The starting design is an 83-residue minibinder with two helices and a long acidic tail, set against a transcriptional repressor from Lactobacillaceae.

Target: MAEDVNTAVEVLQKHHLKITKQRRTMLSFLCQRPDHYTDVTSLDAYMRDFYPGMSHATIYRNVKEFEDLGLVEQQVNGDQARIKFQCDFANMHHHHFICRNCGKVTELTMCPMDFFANQLPGAQIEGHRFEMYGLCADCVAAGAE

Starting design: SSEEEELRRRQREDDREFDRLYESTERSLRELLRRGGIRDPDEFNRLLSAIMYAYYQLFIRRRRRDDDDDDEDADEDEDEDED

A model of the two together, with the target as the first chain:
């Protein structure tokens, strides 16, 4: 936890952003769950428990700043807006399984682009996103549907 | 400076507007949850997060002037035929 938070703080310092208690608390919360997407409302509730005067707007502004710096990744998919701490700051290509019930993220290690490139002759492929959705094994065992 | 004070004042006004919208939206969604229009608290949280994310994107578009001013300075020119 301390190493991941300290790495994030170094990124803030590199970009000349002030290291406030609020920003450090937000990053600490996210670093405790590096393999989960979390609803922003959950982060909001956590932060307001520590800082009752903190506005919702400030929380959303900081989330946007963290996203712009690559410290968090946002998932906006249908009726969901969730965030996750970016623990691999160098890896910009993501192959994920995402549990729709609890938000757990499992990294997939194989890139299928060689398989699909033959279907796009002559195309210049500039990026990709490969995500699978469903219920993780723990949620299936608990009876989630 | 007076310009910095005005910018901070406008941001505080925007923050209060966003916060009022947050609370109003939350209240409306709680009523839907109570009436059975939203199935459970997890769906409530997901919807509130998604709606407020969309609202915040609109606030960002409205307030792009600060970034545009910086970008124009980075382009070096204001009103000539830069491009």
């Amino acid at each position: 936890m301390a190493e991941d938070v300290n790495t994030a703080v170094e990124v803030l310092q590199k970009h000349h952003l002030k290291i406030t208690k609020q920003r450090r608390t937000m990053l600490s919360f996210l670093c405790q769950r590096p393999d989960h997407y979390t609803d922003v409302t959950s982060l909001d509730a956590y932060m307001r428990d520590f800082y009752p005067g903190m506005s919702h707007a400030t929380i959303y502004r900081n989330v946007k700043e963290f996203e712009d710096l690559g410290l968090v990744e946002q998932q906006v998919n249908g009726d969901q807006a969730r965030i996750k701490f970016q623990c691999d700051f160098a890896n910009m290509h993501h192959h994920h399984f995402i549990c729709r019930n609890c938000g757990k993220v499992t990294e997939l290690t194989m890139c299928p682009m060689d398989f699909f490139a033959n279907q796009l002759p002559g195309a210049q492929i500039e990026g990709h996103r490969f995500e699978m959705y469903g219920l993780c094994a723990d949620c299936v065992a608990a009876g989630a549907e | 400076s007076s310009e910095e004070e005005e910018l901070r004042r406008r941001q505080r006004e925007d923050d209060r507007e966003f916060d009022r919208l947050y609370e109003s939206t939350e209240r409306s969604l709680r009523e839907l949850l109570r009436r059975g229009g939203i199935r459970d608290p997890d769906e409530f949280n997901r919807l509130l997060s998604a709606i407020m994310y969309a609202y915040y994107q609109l606030f960002i578009r409205r307030r792009r002037r600060d970034d545009d001013d910086d970008d124009e300075d980075a382009d070096e020119d204001e009103d000539e035929d830069e491009d």

Every structure and outcome here is computed, and no binding has been measured.

On the binder's first helix, Asp15, Phe18, Asp19 and Tyr22 line the target stretch from Ser55 to Arg61. On the second, Ser49 hydrogen-bonds to target Thr41, Met52 and Tyr56 meet target Tyr60, and Ala50 and Tyr53 face the target segment from Gln74 to Ala81. Mutated positions below always belong to the binder.

## Variant 1: Q11E, F18Y, Y22T, A50M

Gln11 touches target Arg61, Phe18 and Tyr22 share target His56 and Tyr60, and Ala50 meets target Asp79 and Gln80. With the starting design as the baseline, these mutations sharply lower predicted affinity. No reliable complex emerges. Losing the Tyr22 ring or crowding position 50 could be responsible, but neither is tested alone.

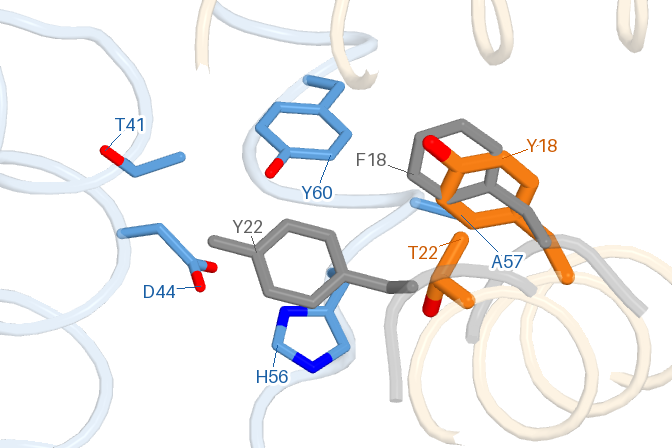
F18Y and Y22T near target His56, Ala57 and Tyr60, with old side chains in gray, new ones in orange and target residues in blue. Here and below, any dashes link polar atoms that lie close in one sampled model; some don't hold up in repeat predictions, and the text doesn't count them.

## Variant 2: A54R, D77N

Neither Ala54 on the second helix nor Asp77 in the tail keeps contact with the target. For predicted binding, the pair is beneficial, and this becomes the running best. The binder settles differently, bringing Asn45 against target Asp39 and Tyr53 against target Tyr60. Neither new side chain engages the target, so the benefit may be indirect.

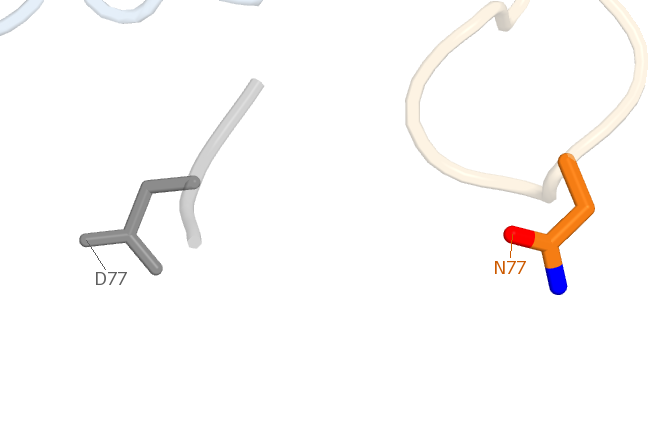
D77N, with the old binder overlaid on the new pose and no target residue close enough to draw.

## Variant 3: D75Y, D83Y

Both aspartates lie in the tail, with no lasting target contact. The mutations appear to have no effect on modelled binding. Neither tyrosine finds a partner, and binder Arg46 slips off target Gln80. The running best stands.

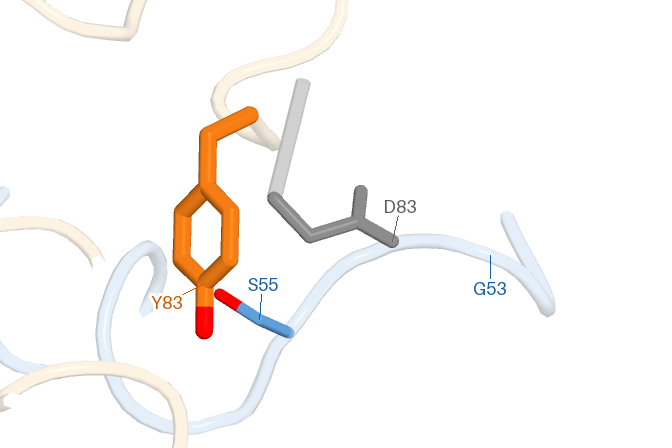
D83Y near target Gly53 and Ser55.

## Variant 4: N45R, D70A

Asn45 touches target Asp39 and hydrogen-bonds to target Thr41, while Asp70 in the tail rests against target Arg61. Bottom line: predicted binding is unaffected, and neither mutation is kept. The binder moves, Arg45 retains only the backbone hydrogen bond to Thr41, and Ala70 lets go. The lost contacts seem dispensable here.

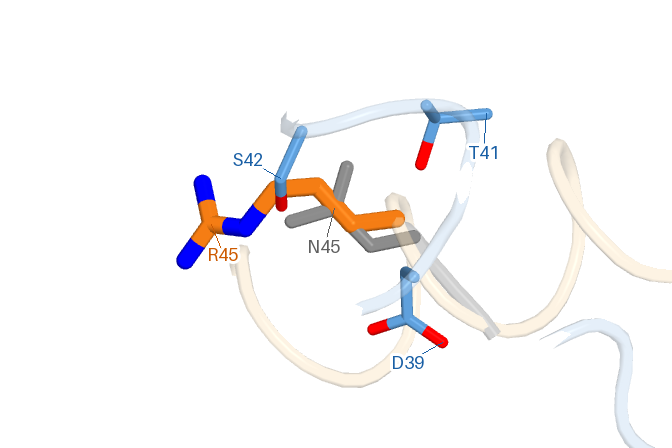
N45R beside target Asp39, Thr41 and Ser42.

## Variant 5: R46H, A74T

Arg46 touches target Gln80 and hydrogen-bonds to target Asn101, but sits near the like charge of target Arg82; Ala74 in the tail is free. Model output: unaltered binding. In an adjusted pose, His46 hydrogen-bonds to target Asp39 and Asp79 and touches Arg82, while Thr74 stays free. This looks like an even trade, and the running best stands.

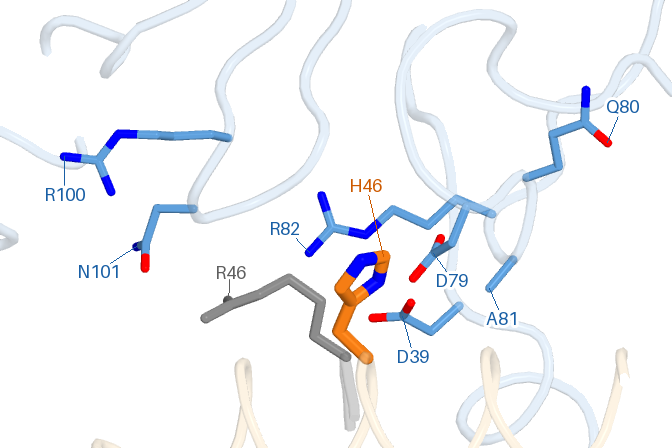
R46H among target Asp39, Asp79, Gln80, Arg82 and Asn101.

## Variant 6: D15V, S49R

Asp15 forms a salt bridge with target Arg61, and Ser49 hydrogen-bonds to the backbone of target Val40 and Thr41. With the running best as the baseline, the pair greatly lowers predicted affinity. The complex cannot be modelled with confidence. Valine cannot form the salt bridge, and arginine is probably too large for the serine's niche; either could explain the loss.

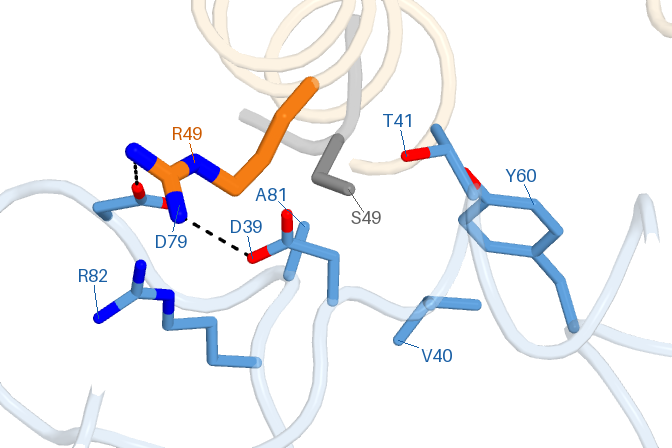
S49R near target Val40, Thr41 and Ala81.

## Variant 7: E23R

Glu23 on the first helix forms a salt bridge with target Arg48. For predicted binding, E23R is detrimental. Arg23 finds no partner, the binder repositions, and its Asn45 leaves target Asp39. Reversing the charge probably turns attraction to Arg48 into repulsion.

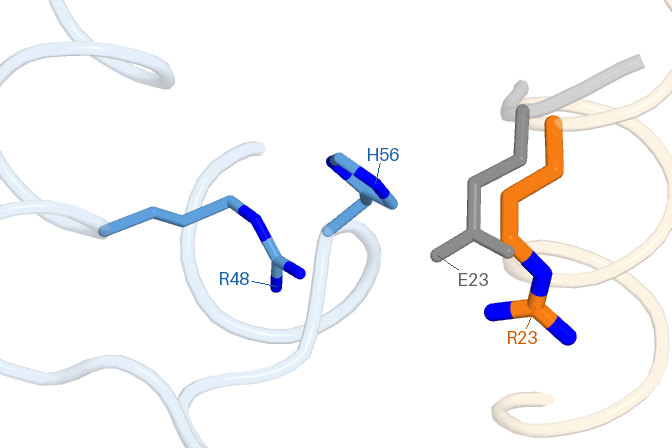
E23R near target Arg48 and His56.

## Variant 8: Y22F, D70A

Tyr22 hydrogen-bonds to target Asp44 and lies against target His56 and Tyr60; Asp70 touches target Arg61. The pair appears to leave predicted binding unchanged and is not kept. Phe22 preserves the ring contacts without the hydrogen bond, Ala70 disengages, and binder Asn45 loosens its hold. The ring at position 22 seems to matter more than its hydroxyl.

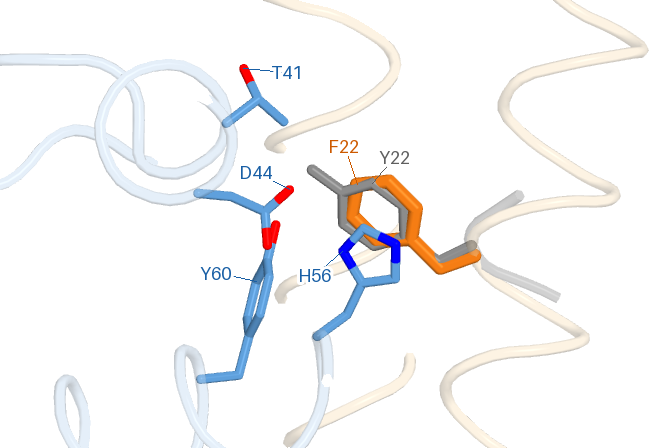
Y22F among target Asp44, His56 and Tyr60.

## Variant 9: S49L, Y56M, D71Q, D83H

Ser49 bonds to target Val40 and Thr41, and Tyr56 covers target Tyr60 and Arg61. In the tail, Asp71 grazes target Arg23 and Asp83 is free. Bottom line: poorer predicted binding. The binder shifts, Leu49 only brushes target Thr41 and Ala81, Met56 keeps just Tyr60, and the tail mutations add little. Losing the serine's hydrogen bonds is a plausible cause, though not isolated.

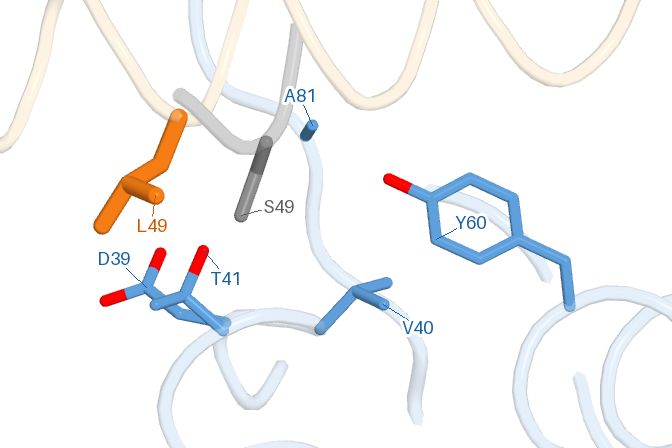
S49L near target Val40, Thr41 and Ala81.

## Variant 10: Y22F, M52F, D67I, E72R

Tyr22 bonds to target Asp44 and shares target Tyr60 with Met52; Asp67 and Glu72 are unengaged tail residues. Model output: impaired binding. Both phenylalanines reach Tyr60, but the binder moves, position 22 leaves Asp44, and binder Asn45 loses a hydrogen bond to target Thr41. Since Y22F was tolerated earlier, suspicion falls on the stiffer side chain at 52 or the less acidic tail.

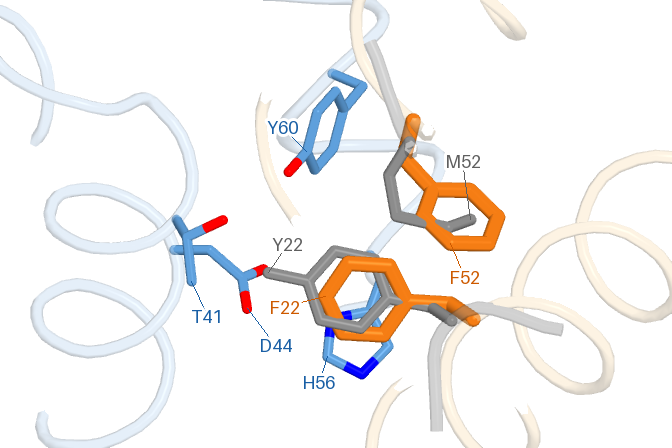
Y22F and M52F around target Asp44, His56 and Tyr60.

## Variant 11: S24R, N45R, Y53M, Q57D

Ser24 is free, and Asn45 meets target Asp39 and Thr41. Tyr53 lies among target Val40, Tyr60, Val63, Gln74 and Ala81 and hydrogen-bonds to target Glu67, while Gln57 grazes target Lys64. Against the running best, this set raises predicted affinity, and all four mutations carry forward.

Met53 fits against Val40, Tyr60, Val63 and Lys64, and Asp57 forms a salt bridge with Lys64. Arg45 stays on Asp39 and Thr41, and Arg24 is unengaged. A flexible side chain in the hydrophobic patch and a new charge pair are plausible contributors, but no mutation can be credited alone.

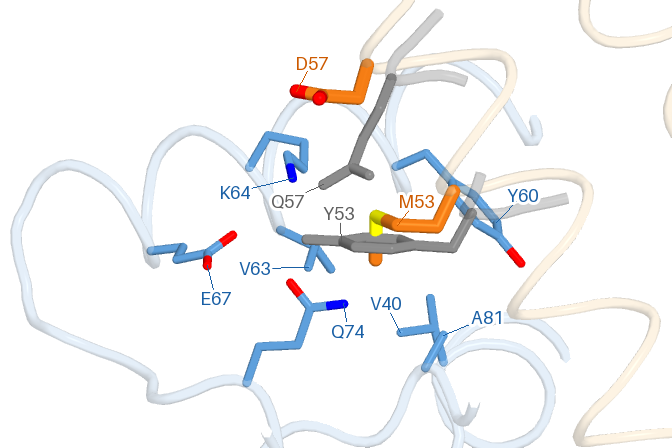
Y53M and Q57D with target Val40, Tyr60, Val63 and Lys64.

## Variant 12: F18L, A74L, E78Q, D79F

Phe18 rests against target His56, Ala57 and Tyr60. In the tail, Ala74 and Glu78 are free and Asp79 skims target Thr20. For predicted binding, the set is strongly detrimental. No dependable pose is found. Losing the Phe18 ring is the likeliest cause, although the tail also loses negative charge.

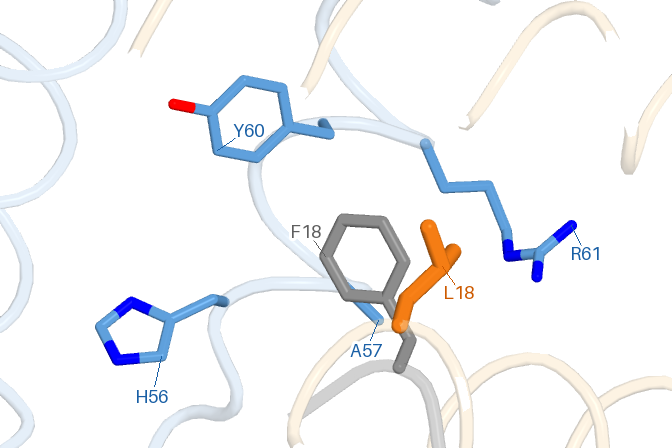
F18L near target His56, Ala57 and Tyr60.

## Variant 13: N77E

Asn77 in the tail now touches target Gln22. N77E appears to have no effect on computed binding and is not kept. Glu77 disengages, and a change in pose brings binder Met53 to target Ala81. This tail contact seems to count for little.

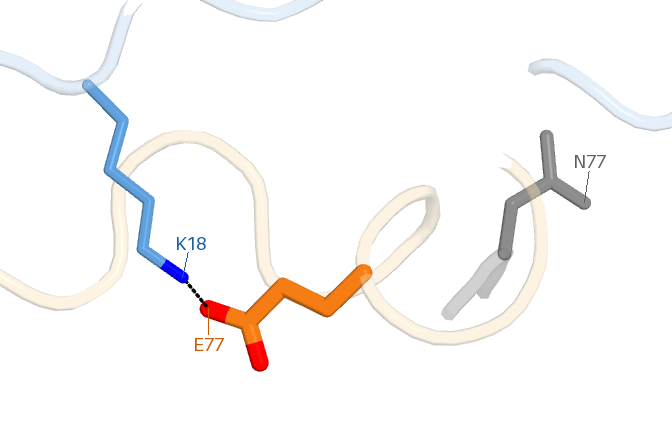
N77E near target Lys18, with the old binder overlaid on the new pose.

## Variant 14: D19K, Y22H

Asp19 hydrogen-bonds to the backbone of target His56 and Ala57, and Tyr22 contacts target Asp44, His56 and Tyr60. Bottom line: much poorer predicted binding. The model gives no trustworthy complex. Aspartate suits the exposed backbone amides at the start of a helix, and lysine cannot accept their hydrogen bonds. The smaller, more polar ring at 22 may add to the loss.

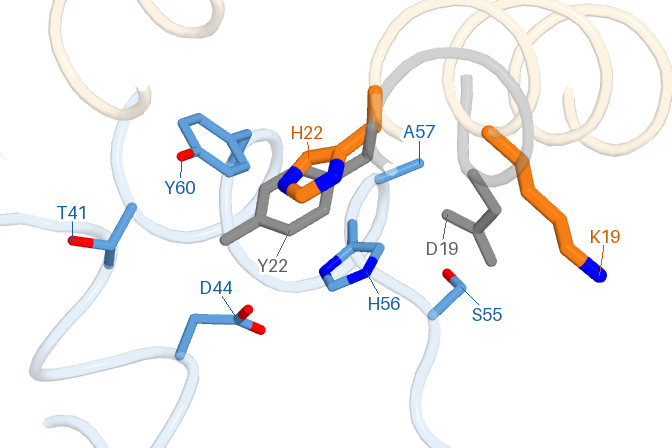
D19K and Y22H near target Asp44, Ser55, His56, Ala57 and Tyr60.

## Variant 15: D19A, E23Q, E78N, D79T

Asp19 caps the target helix at His56 and Ala57, Glu23 now only skims target Arg48 and His56, Glu78 is free, and Asp79 grazes target Thr20. Model output: severely impaired binding. The binder is displaced, and none of the new residues holds the target. A second large loss involving Asp19 points to its hydrogen bonds, though the overall drop in negative charge may also matter.

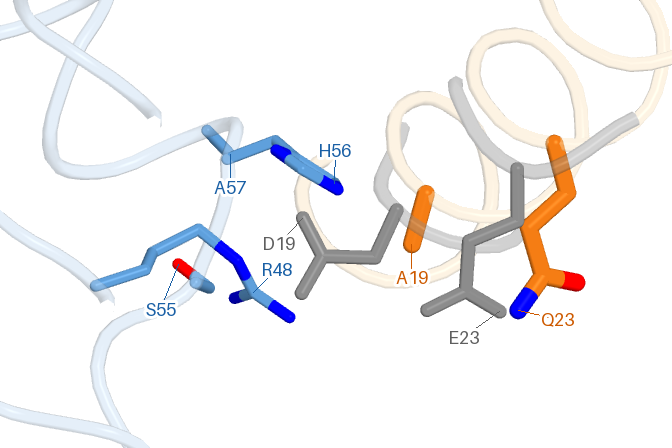
D19A and E23Q near target Arg48, Ser55, His56 and Ala57.

## Variant 16: A50G

Ala50 lightly touches target Asp79 and Ala81. Relative to the running best, A50G raises predicted affinity and is carried forward. Gly50 itself makes only light contact, but binder Arg46 gains a hydrogen bond to target Gln80 and a backbone-to-backbone bond with Ala81. Binder Arg45 also forms a salt bridge with target Asp39. Removing the methyl probably lets the helix sit closer, outweighing glycine's usual cost to helix stability.

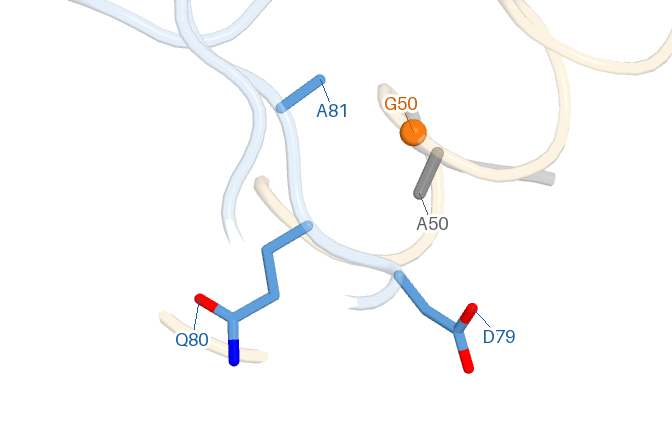
A50G facing target Asp79, Gln80 and Ala81.

## Variant 17: F18W, L47M, L48F, E82D

Phe18 meets target His56, Ala57 and Tyr60, Leu47 lies against target Asp79 and Gln80, Leu48 brushes target Thr41 and Tyr60, and Glu82 is free. For predicted binding, the set is detrimental. Trp18 keeps the same partners and Phe48 presses on Thr41, but Met47 disengages. Binder Arg45 and Arg46 lose hydrogen bonds to Thr41 and Gln80, suggesting that added bulk nudges the helix out of place.

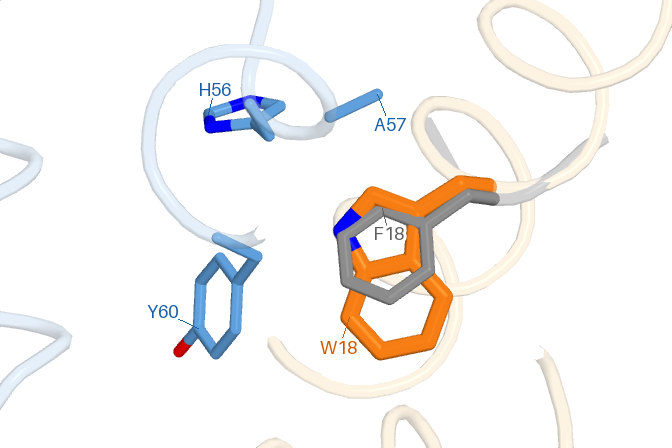
F18W against target His56, Ala57 and Tyr60.

## Variant 18: Y22K

Tyr22 hydrogen-bonds to target Asp44 and contacts target His56 and Tyr60. Y22K appears to impair modelled binding. Lys22 forms a salt bridge with Asp44 and keeps His56 but loses Tyr60. Salt bridges from binder Arg45 and Asp73 also disappear. As with Y22F, the inference is that the ring is worth more than a polar link to Asp44.

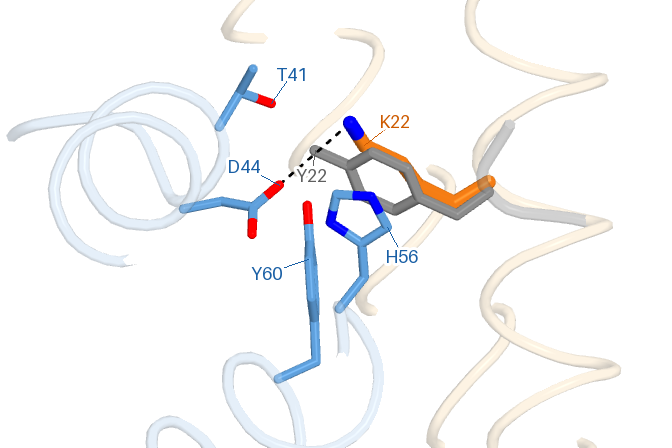
Y22K among target Asp44, His56 and Tyr60.

## Variant 19: S49I, D79N

Ser49 hydrogen-bonds to target Val40 and Thr41, and Asp79 in the tail is unengaged. Bottom line: far poorer predicted binding. Ile49 touches target Val40, Thr41 and Ala81 without hydrogen bonds, and Asn79 just reaches target Gln22. The binder shifts, and its Arg45 and Arg46 lose bonds too. Every larger residue tried at 49 accompanies a loss, suggesting a tight polar site, although none is tested alone.

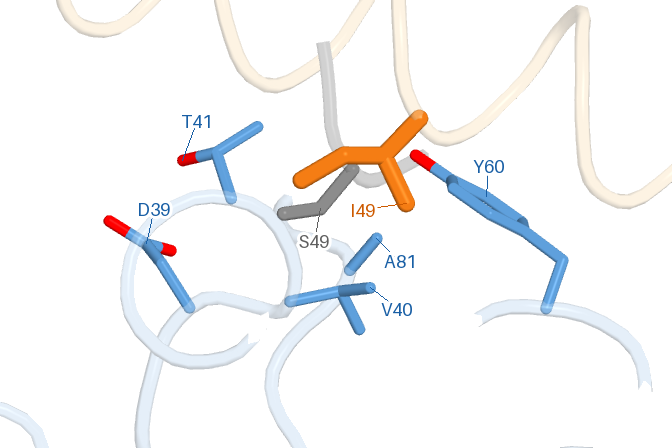
S49I near target Val40, Thr41 and Ala81.

## The resulting design

The overall best is variant 16, which carries S24R, N45R, A50G, Y53M, A54R, Q57D and D77N. It is predicted to bind far better than the start, with a confidently modelled interface.

Final design: SSEEEELRRRQREDDREFDRLYERTERSLRELLRRGGIRDPDEFRRLLSGIMMRYYDLFIRRRRRDDDDDDEDADENEDEDED

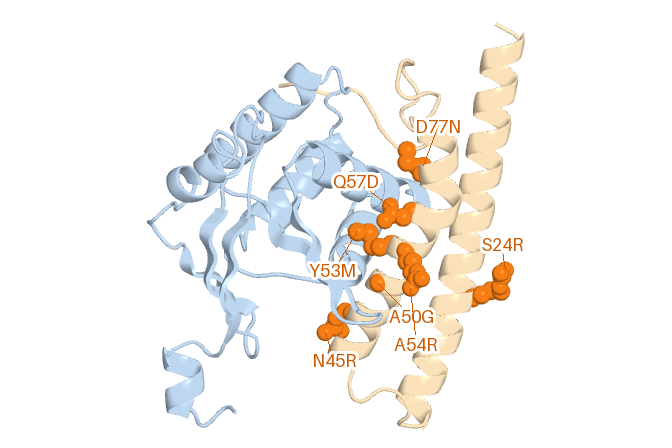
The final complex, with the target in pale blue, the binder in pale orange and side chains that differ from the start as orange spheres.

On the binder's first helix, the predictions favor aromatic rings, Phe18 and Tyr22, against target His56 and Tyr60. Acidic residues flank them: Asp19 for the backbone of target His56 and Ala57, Asp15 for target Arg61, and Glu23 near target Arg48.

On the second helix, they favor a small hydrogen-bonding Ser49 at target Val40 and Thr41, and glycine at 50, which seems to let Arg45 and Arg46 engage target Asp39, Gln80 and Ala81. The best design also places flexible Met52 and Met53 against target Tyr60, with Tyr56 and an acidic Asp57 at target Lys64.

The predictions argue against lysine at 22 and arginine at 23. With less certainty, since these came in combinations, they also disfavor bulk at 49 or 50 and replacing Phe18 or Asp19. The tail tolerates several substitutions, though its salt bridges from Asp71 and Asp73 to target Lys18 and Arg23 suggest keeping it acidic.